A nanobody against an MmcQ/YjbR family protein

An isoleucine on one of the target's helices lies where the CDR2 and CDR3 loops of the starting nanobody converge. The target is an MmcQ/YjbR family DNA-binding protein from Lactobacillaceae. All structures and effects on binding here come from computation, not experiment.

Target sequence: MTRGELFAYLLNTYNVTPEFMWKRHPKYAVFRHPDNKKWFALVMNVDPLKVGINDSPNNEIEVLDVKMNPEEISILQKAAGFKPAYHMNKEHWISIILDQFTLGKIIPLIANSFELTM

Starting nanobody: QVQLQESGGGLVQAGGSLRLSCAASGHVPSIRATGWFRQAPGKEREFVGAIFKLFGLISYADSVKDRFTISRDNAKNTVYLEMNNLKPEDTAVYYCAAAVRVSRRFTRPEAYAYWGQGTQVTVSS

Predicted complex (target, then binder):
């Protein structure tokens, strides 16, 4: 899925819009709870090599970081399309290669992260 | 509290197929993983496979990897074990089990808090 599809989903479901907080990375988009300000999702455009992807035809790929329990990270990060967290704490966050998944597969990962950050 | 009920066991000839069901009731949202185990007479419970709530990741024991399929129906709170090309050595009581916390030791029975009563599968030659 694309970042635009994800942003629309997050607006329609969680009533949140992206926050752009890095002038050196103007496309890095943070999604936080309105009431407690905690981050539950981060979307980044990254060099595929920085996440261990050597065969991408693209100069940049879309990476979604979500919060997850460490035991679930240890299991899921071995699956295709999942990587150790880029940018965020690797013990509590996992990276998802966004174009390898449909919205239906992303929905429960977002919901889990949203619940963990309440 | 979670309750699990297996069904679908029976007698089948070698090379045949069976589909087991594991219906969950009670506090179903607390389930983080559902595992299948089997126990032949005089042996320890053996891991068959597991499905994880988050993303639906599935792991199989090597001995069944190409013959068995795990699936889930969230609307029915049911996990299935579809067994194909059955062999006499697949004869066992099959158990489903639920974990409320994910563990890297998920192939061990101790990782699972709730268990069904089991269903007998018998494969004749």
């Amino acid at each position: 899925m694309t970042r635009g599809e994800l942003f629309a989903y997050l607006l329609n479901t969680y009533n949140v819009t992206p926050e752009f907080m890095w002038k050196r990375h103007p496309k890095y988009a943070v999604f936080r709870h309105p009431d407690n300000k905690k981050w539950f999702a981060l979307v980044m455009n990254v060099d595929p090599l920085k996440v261990g992807i050597n065969d991408s035809p693209n100069n940049e790929i879309e990476v979604l970081d979500v919060k997850m329990n460490p035991e679930e990270i240890s299991i899921l990060q071995k699956a295709a399309g999942f990587k150790p967290a880029y940018h965020m704490n690797k013990e509590h966050w996992i990276s998802i290669i966004l174009d390898q998944f449909t919205l239906g597969k992303i929905i429960p990962l977002i919901a889990n992260s949203f619940e963990l950050t309440m | 509290q979670v309750q699990l009920q297996e069904s679908g066991g029976g007698l089948v000839q070698a090379g045949g197929s069976l589909r087991l069901s594991c219906a969950a009731s009670g506090h179903v949202p607390s389930i983080r993983a559902t595992g299948w185990f089997r126990q032949a007479p005089g042996k320890e419970r053996e891991f068959v496979g597991a499905i994880f709530k988050l993303f639906g990741l599935i792991s199989y024991a090597d001995s069944v990897k190409d013959r068995f399929t795990i699936s889930r129906d969230n609307a029915k709170n049911t996990v299935y074990l579809e067994m194909n090309n059955l062999k006499p050595e697949d004869t066992a009581v099959y158990y489903c089990a639920a974990a409320v916390r994910v563990s890297r030791r998920f192939t061990r029975p101790e990782a699972y808090a709730y268990w069904g009563q089991g269903t007998q599968v018998t494969v004749s030659s």

Numbering runs sequentially along each chain, without an antibody scheme. The isoleucine is target I75, and near it in sequence are the acidic E71 and E72. Replacements are always in the binder, and each trial is compared with the current lead, initially the starting nanobody.

Trial 1. Could F55V+L57V weaken the predicted interaction? In CDR2, F55 rests against target L76, F82, F101, K105 and L109, and L57 against I75.

Result: Unlikely; it should stay similar, so the lead is unchanged. V55 keeps only L76 and V57 has no steady partner, but binder L54 gains target P108 and binder I58 gains I75. These gains may offset the losses, or the ring may contribute less than its reach suggests.

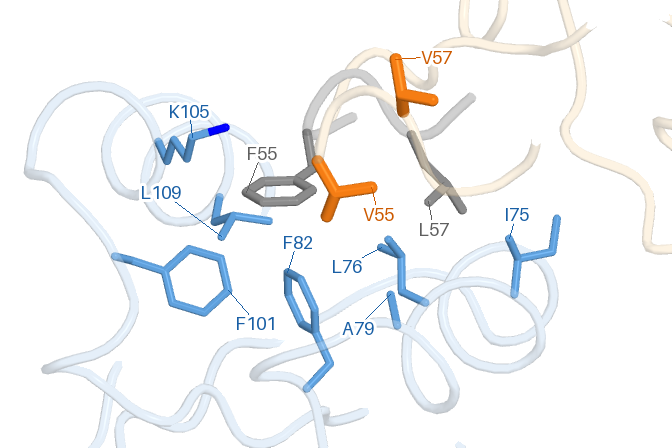
F55V+L57V near target I75, L76 and F82, with old side chains gray, new ones orange and target residues blue. Each close-up shows one of several predicted models, with close polar atoms joined by dashes; some don't hold up in repeat predictions, and the text doesn't count them.

Trial 2. Will F52I+L54N+L57W let the binder engage more strongly in the model? F52 and L57 touch target I75, while L54 sits against M68, E72 and N112.

Result: No, it is predicted to engage far less strongly. The variant cannot be placed reliably, so its contacts are unknown. A polar asparagine may suit the spot beside target M68 poorly, though the other replacements could also be responsible.

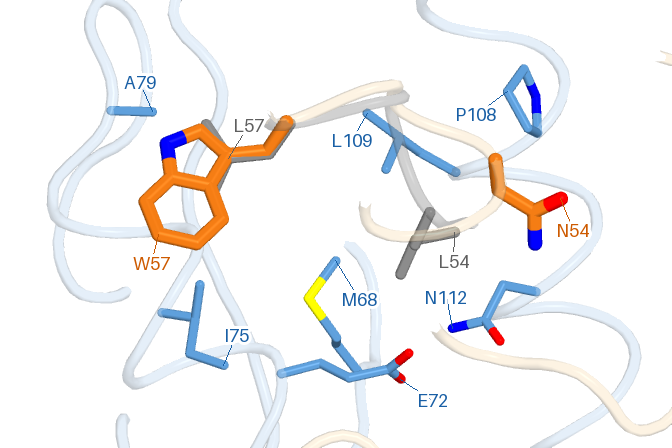
L54N and L57W overlaid on the earlier pose, near target M68, I75 and N112.

Trial 3. Tighter or looser predicted binding after F55G+F106Y? F55 spans the target patch around L76, F82 and L109, and F106 in CDR3 only grazes I75.

Result: Much tighter in the model, and both replacements enter the lead. G55 merely brushes that patch, while Y106 settles against target I75. Glycine may relieve crowding or let CDR2 bend more easily, and tyrosine may add useful packing, but their shares cannot be separated.

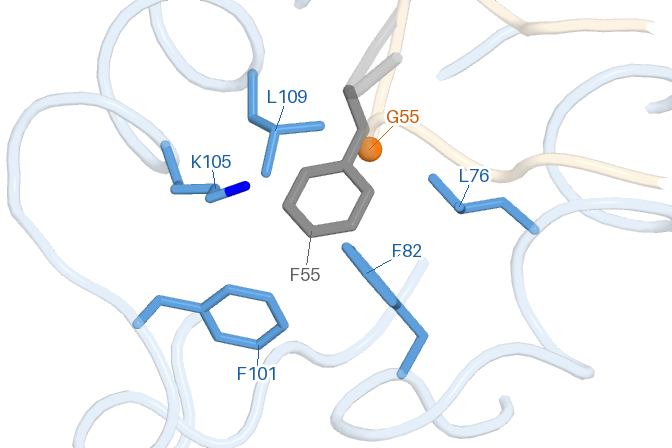
F55G beside target L76, F82, F101, K105 and L109.

Trial 4. Is the L54Q+R104T variant predicted to be the better binder? L54 now lies against target M68, P108, L109 and N112, and R104 in CDR3 hydrogen-bonds to S74.

Result: No, predicted far worse, with no dependable placement. Glutamine brings an amide into largely nonpolar surroundings and threonine has much less reach than arginine, so either could be costly.

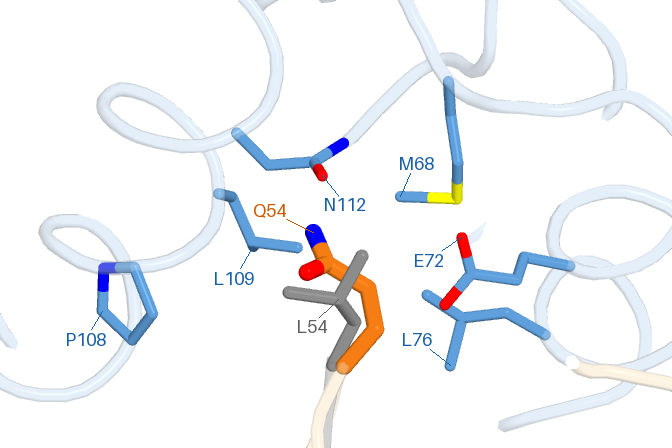
L54Q overlaid on the earlier pose, near target M68, P108, L109 and N112.

Trial 5. For modelled binding, is L57V+R101K+T107E an upgrade or a downgrade? L57 touches target I75, while binder R101 and T107 have no steady partners.

Result: A predicted upgrade, and all three join the lead. V57 meets both I75 and L76, while K101 and E107 still make no lasting contact. Binder R104 trades its hydrogen bond to S74 for a salt bridge with E71. Valine made no steady contact here in trial 1, so its fit probably depends on the surrounding residues.

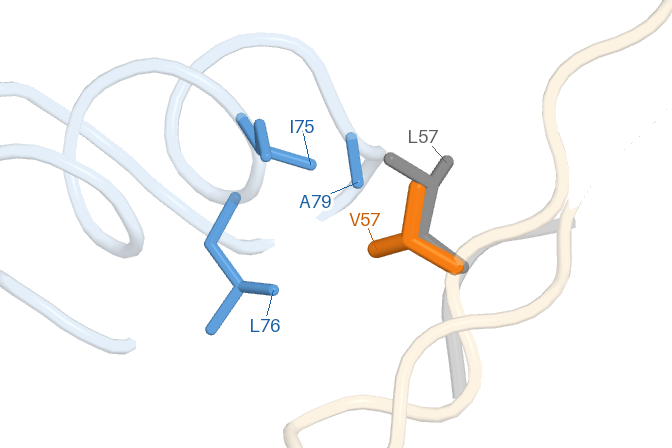
L57V beside target I75, L76 and A79.

Trial 6. Does F52I+G55Y+R104N make a better binder in the model? F52 leans on target I75, G55 skims L76, F82 and L109, and R104 holds E71 through a salt bridge and a backbone hydrogen bond.

Result: No, a far worse one by prediction, and its position on the target is uncertain. Losing the ring at 52, restoring bulk at 55 and shortening 104 are all plausible causes.

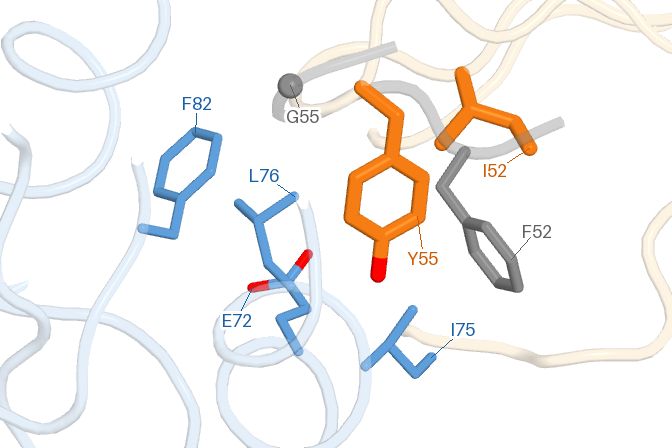
G55Y and F52I near target E72, I75, L76 and F82.

Trial 7. Could R32L+L54M weaken the predicted interaction? R32 in CDR1 forms a salt bridge with target E72 and a hydrogen bond to N112, and L54 contacts M68, P108, L109 and N112.

Result: Yes, it likely weakens it greatly, and no trustworthy pose emerges. Leucine can make neither of arginine's polar links. Methionine keeps 54 nonpolar but lacks leucine's branching, which may also matter.

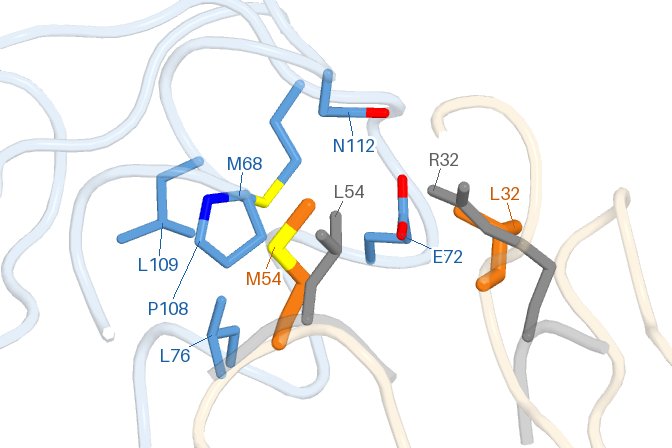
L54M and R32L near target M68, E72, L109 and N112.

Trial 8. Will G55I+S103H+R104N let the binder engage more strongly in the model? G55 brushes target L76, F82 and L109, S103 brushes E71 and I75, and R104 pairs with E71.

Result: No, it is predicted to engage far less strongly. I55 presses against I75 and L76, H103 grazes I75, and N104 hydrogen-bonds to S74 instead of holding E71. Binder V57 loses L76 and binder V102 loses I75, suggesting that the added bulk displaces existing contacts.

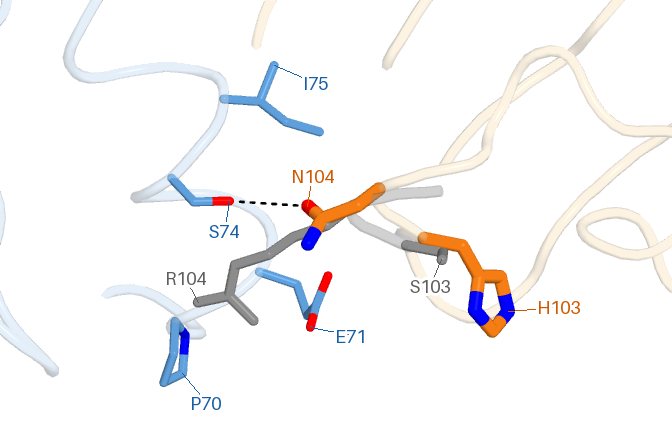
R104N and S103H near target P70, E71, S74 and I75.

Trial 9. Tighter or looser predicted binding after R32V+L54F+G55A? R32 links to target E72 and N112, L54 nestles by M68 and L109, and G55 lightly meets L76, F82 and L109.

Result: Much looser in the model, which finds no convincing arrangement. Valine cannot pair with target E72, and the larger residues at 54 and 55 may crowd CDR2.

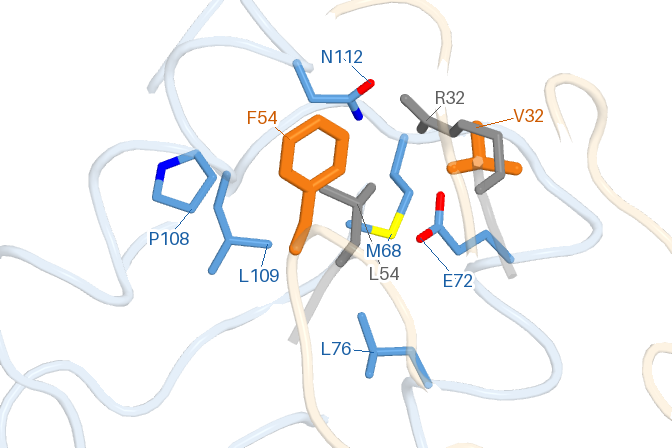
L54F and R32V near target M68, E72, L109 and N112.

Trial 10. Is the R32I+F52M variant predicted to be the better binder? R32 bonds with target E72 and N112, and the F52 ring lies against I75.

Result: No, predicted far worse, with its docking unresolved. Both new side chains are hydrophobic, but isoleucine offers no charge for target E72 and methionine no flat face for I75. Either loss could explain the drop.

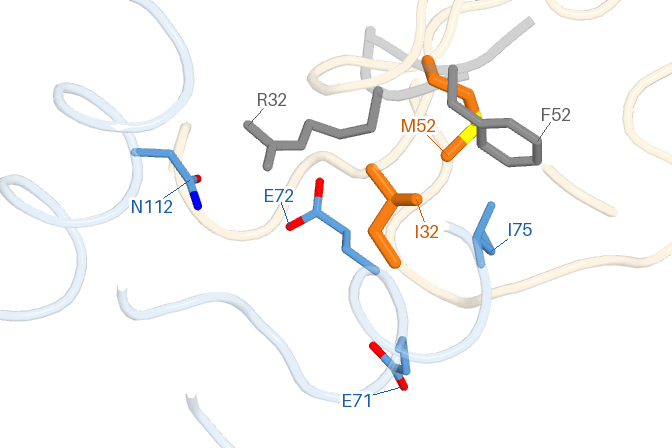
R32I and F52M near target E71, E72, I75 and N112.

Trial 11. For modelled binding, is R32K+L54I+R104L an upgrade or a downgrade? R32 reaches target E72 and N112, L54 touches M68, P108, L109 and N112, and R104 pairs with E71.

Result: A large predicted downgrade, with no reliable pose. Lysine preserves charge and isoleucine preserves size, so exact geometry may matter at 32 and 54. However, the simultaneous change at 104 leaves that open.

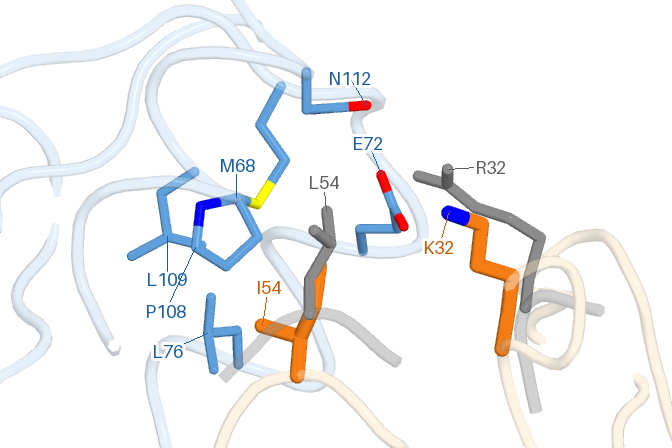
L54I and R32K near target M68, E72, L109 and N112.

Trial 12. Does V57W+V102R+R104N make a better binder in the model? V57 contacts target I75 and L76, V102 contacts E71, E72 and I75, and R104 is salt-bridged to E71.

Result: No, a far worse one by prediction, and it cannot be positioned with confidence. Arginine might seem suited to the nearby glutamates, but it and tryptophan may be too large for spaces that valines occupy. Asparagine also gives up the reach of R104.

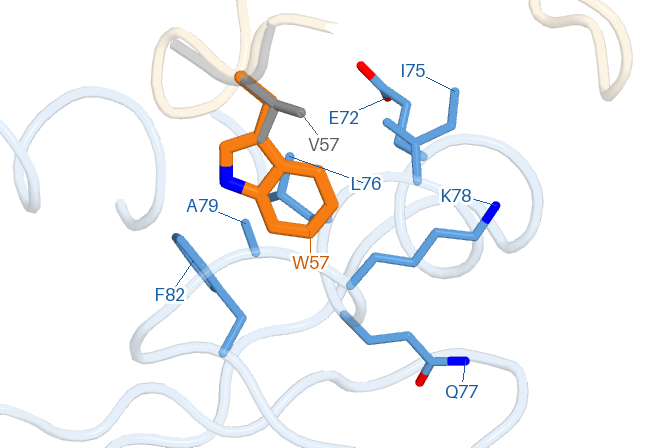
V57W overlaid on the earlier pose, near target I75, L76, A79 and F82.

Trial 13. Could V28T+I58E+R104F weaken the predicted interaction? Binder V28 and I58 have no steady partners, while R104 has its salt bridge and backbone hydrogen bond with target E71.

Result: Unlikely; it should strengthen it, and all three enter the lead. F104 lies across target P70, E71 and S74, while T28 and E58 make no lasting contact. Binder L54 regains E72 and binder V102 loses I75. The salt bridge is evidently dispensable here, perhaps because a broad ring covers this helical surface well, though the other replacements may contribute.

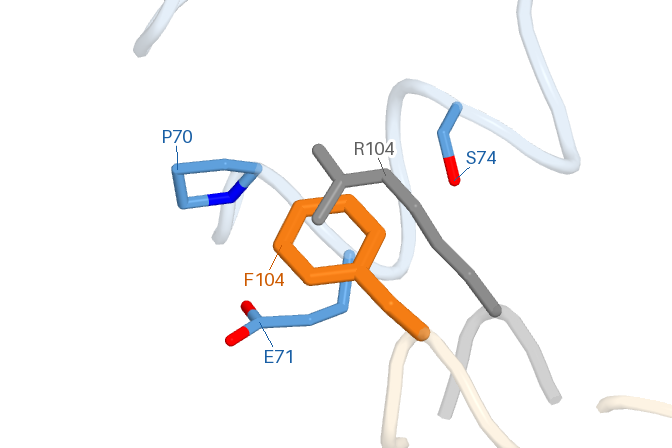
R104F beside target P70, E71 and S74.

Trial 14. Will L54F+V102H let the binder engage more strongly in the model? L54 touches target M68, E72, L109 and N112, and V102 touches E71 and E72.

Result: No, it is predicted to engage far less strongly. F54 adds L76 and P108, H102 hydrogen-bonds to N69 and E72, and binder V57 gains A79. However, binder R32 loses its hydrogen bond to N112. The larger side chains may disturb that link, but the contacts alone do not explain so large a drop.

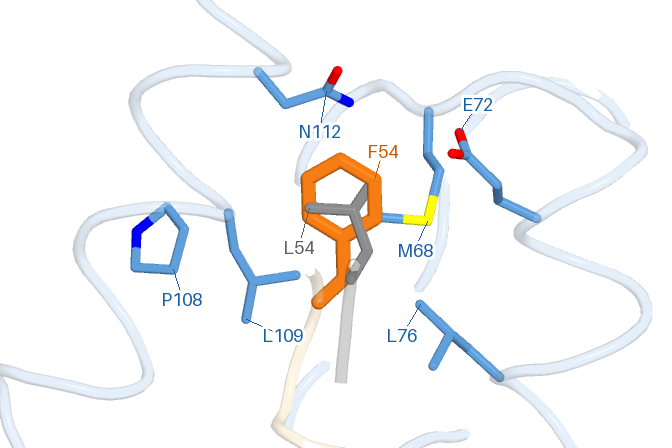
L54F among target M68, E72, L76, P108, L109 and N112.

Trial 15. Tighter or looser predicted binding after R32I+L54K? R32 bonds with target E72 and N112, and L54 touches both as well as M68 and L109.

Result: Much looser in the model, with no credible placement. Moving the positive charge from 32 to 54 probably breaks the original polar links while putting a charge against nonpolar target side chains.

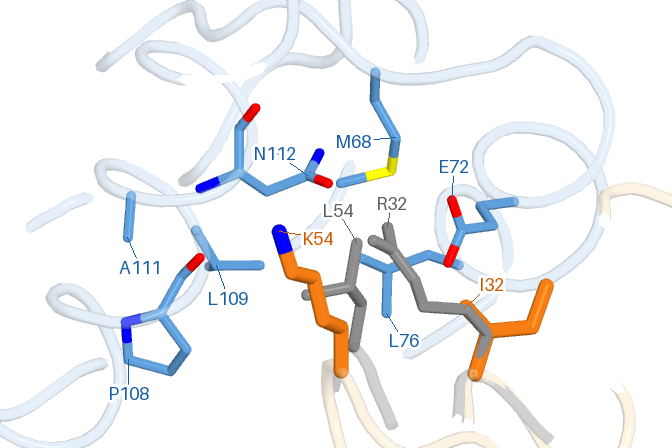
L54K and R32I overlaid on the earlier pose, near target M68, E72, L109 and N112.

The best design overall is the lead from trial 13, carrying V28T+F55G+L57V+I58E+R101K+R104F+F106Y+T107E. Its interface is modelled confidently, and it is predicted to bind far better than the start.

Final nanobody: QVQLQESGGGLVQAGGSLRLSCAASGHTPSIRATGWFRQAPGKEREFVGAIFKLGGVESYADSVKDRFTISRDNAKNTVYLEMNNLKPEDTAVYYCAAAVKVSFRYERPEAYAYWGQGTQVTVSS

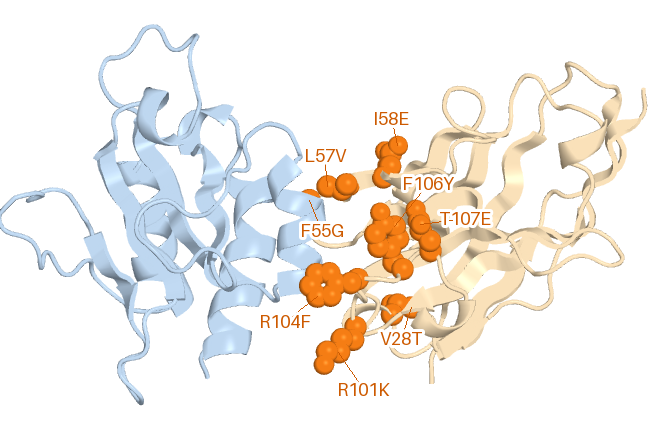
The final complex, with the target pale blue, the binder pale orange and side chains that differ from the start as orange spheres.

The predictions favor a binder that covers target I75 with aromatic rings at 52 and 106 and a compact valine at 57, which also meets L76. They favor arginine at 32 for target E72 and N112, and leucine at 54 against M68 and L109. Glycine at 55, a small valine at 102 beside the target's glutamates, and phenylalanine at 104 over P70, E71 and S74 complete the preferred interface.

They disfavor replacing binder R32, F52 or L54, adding bulk at 55, 57 or 102, and using threonine, asparagine or leucine at 104. Because replacements always come in groups, these preferences are inferences. Extra contacts alone are no guide to better predicted binding on this target.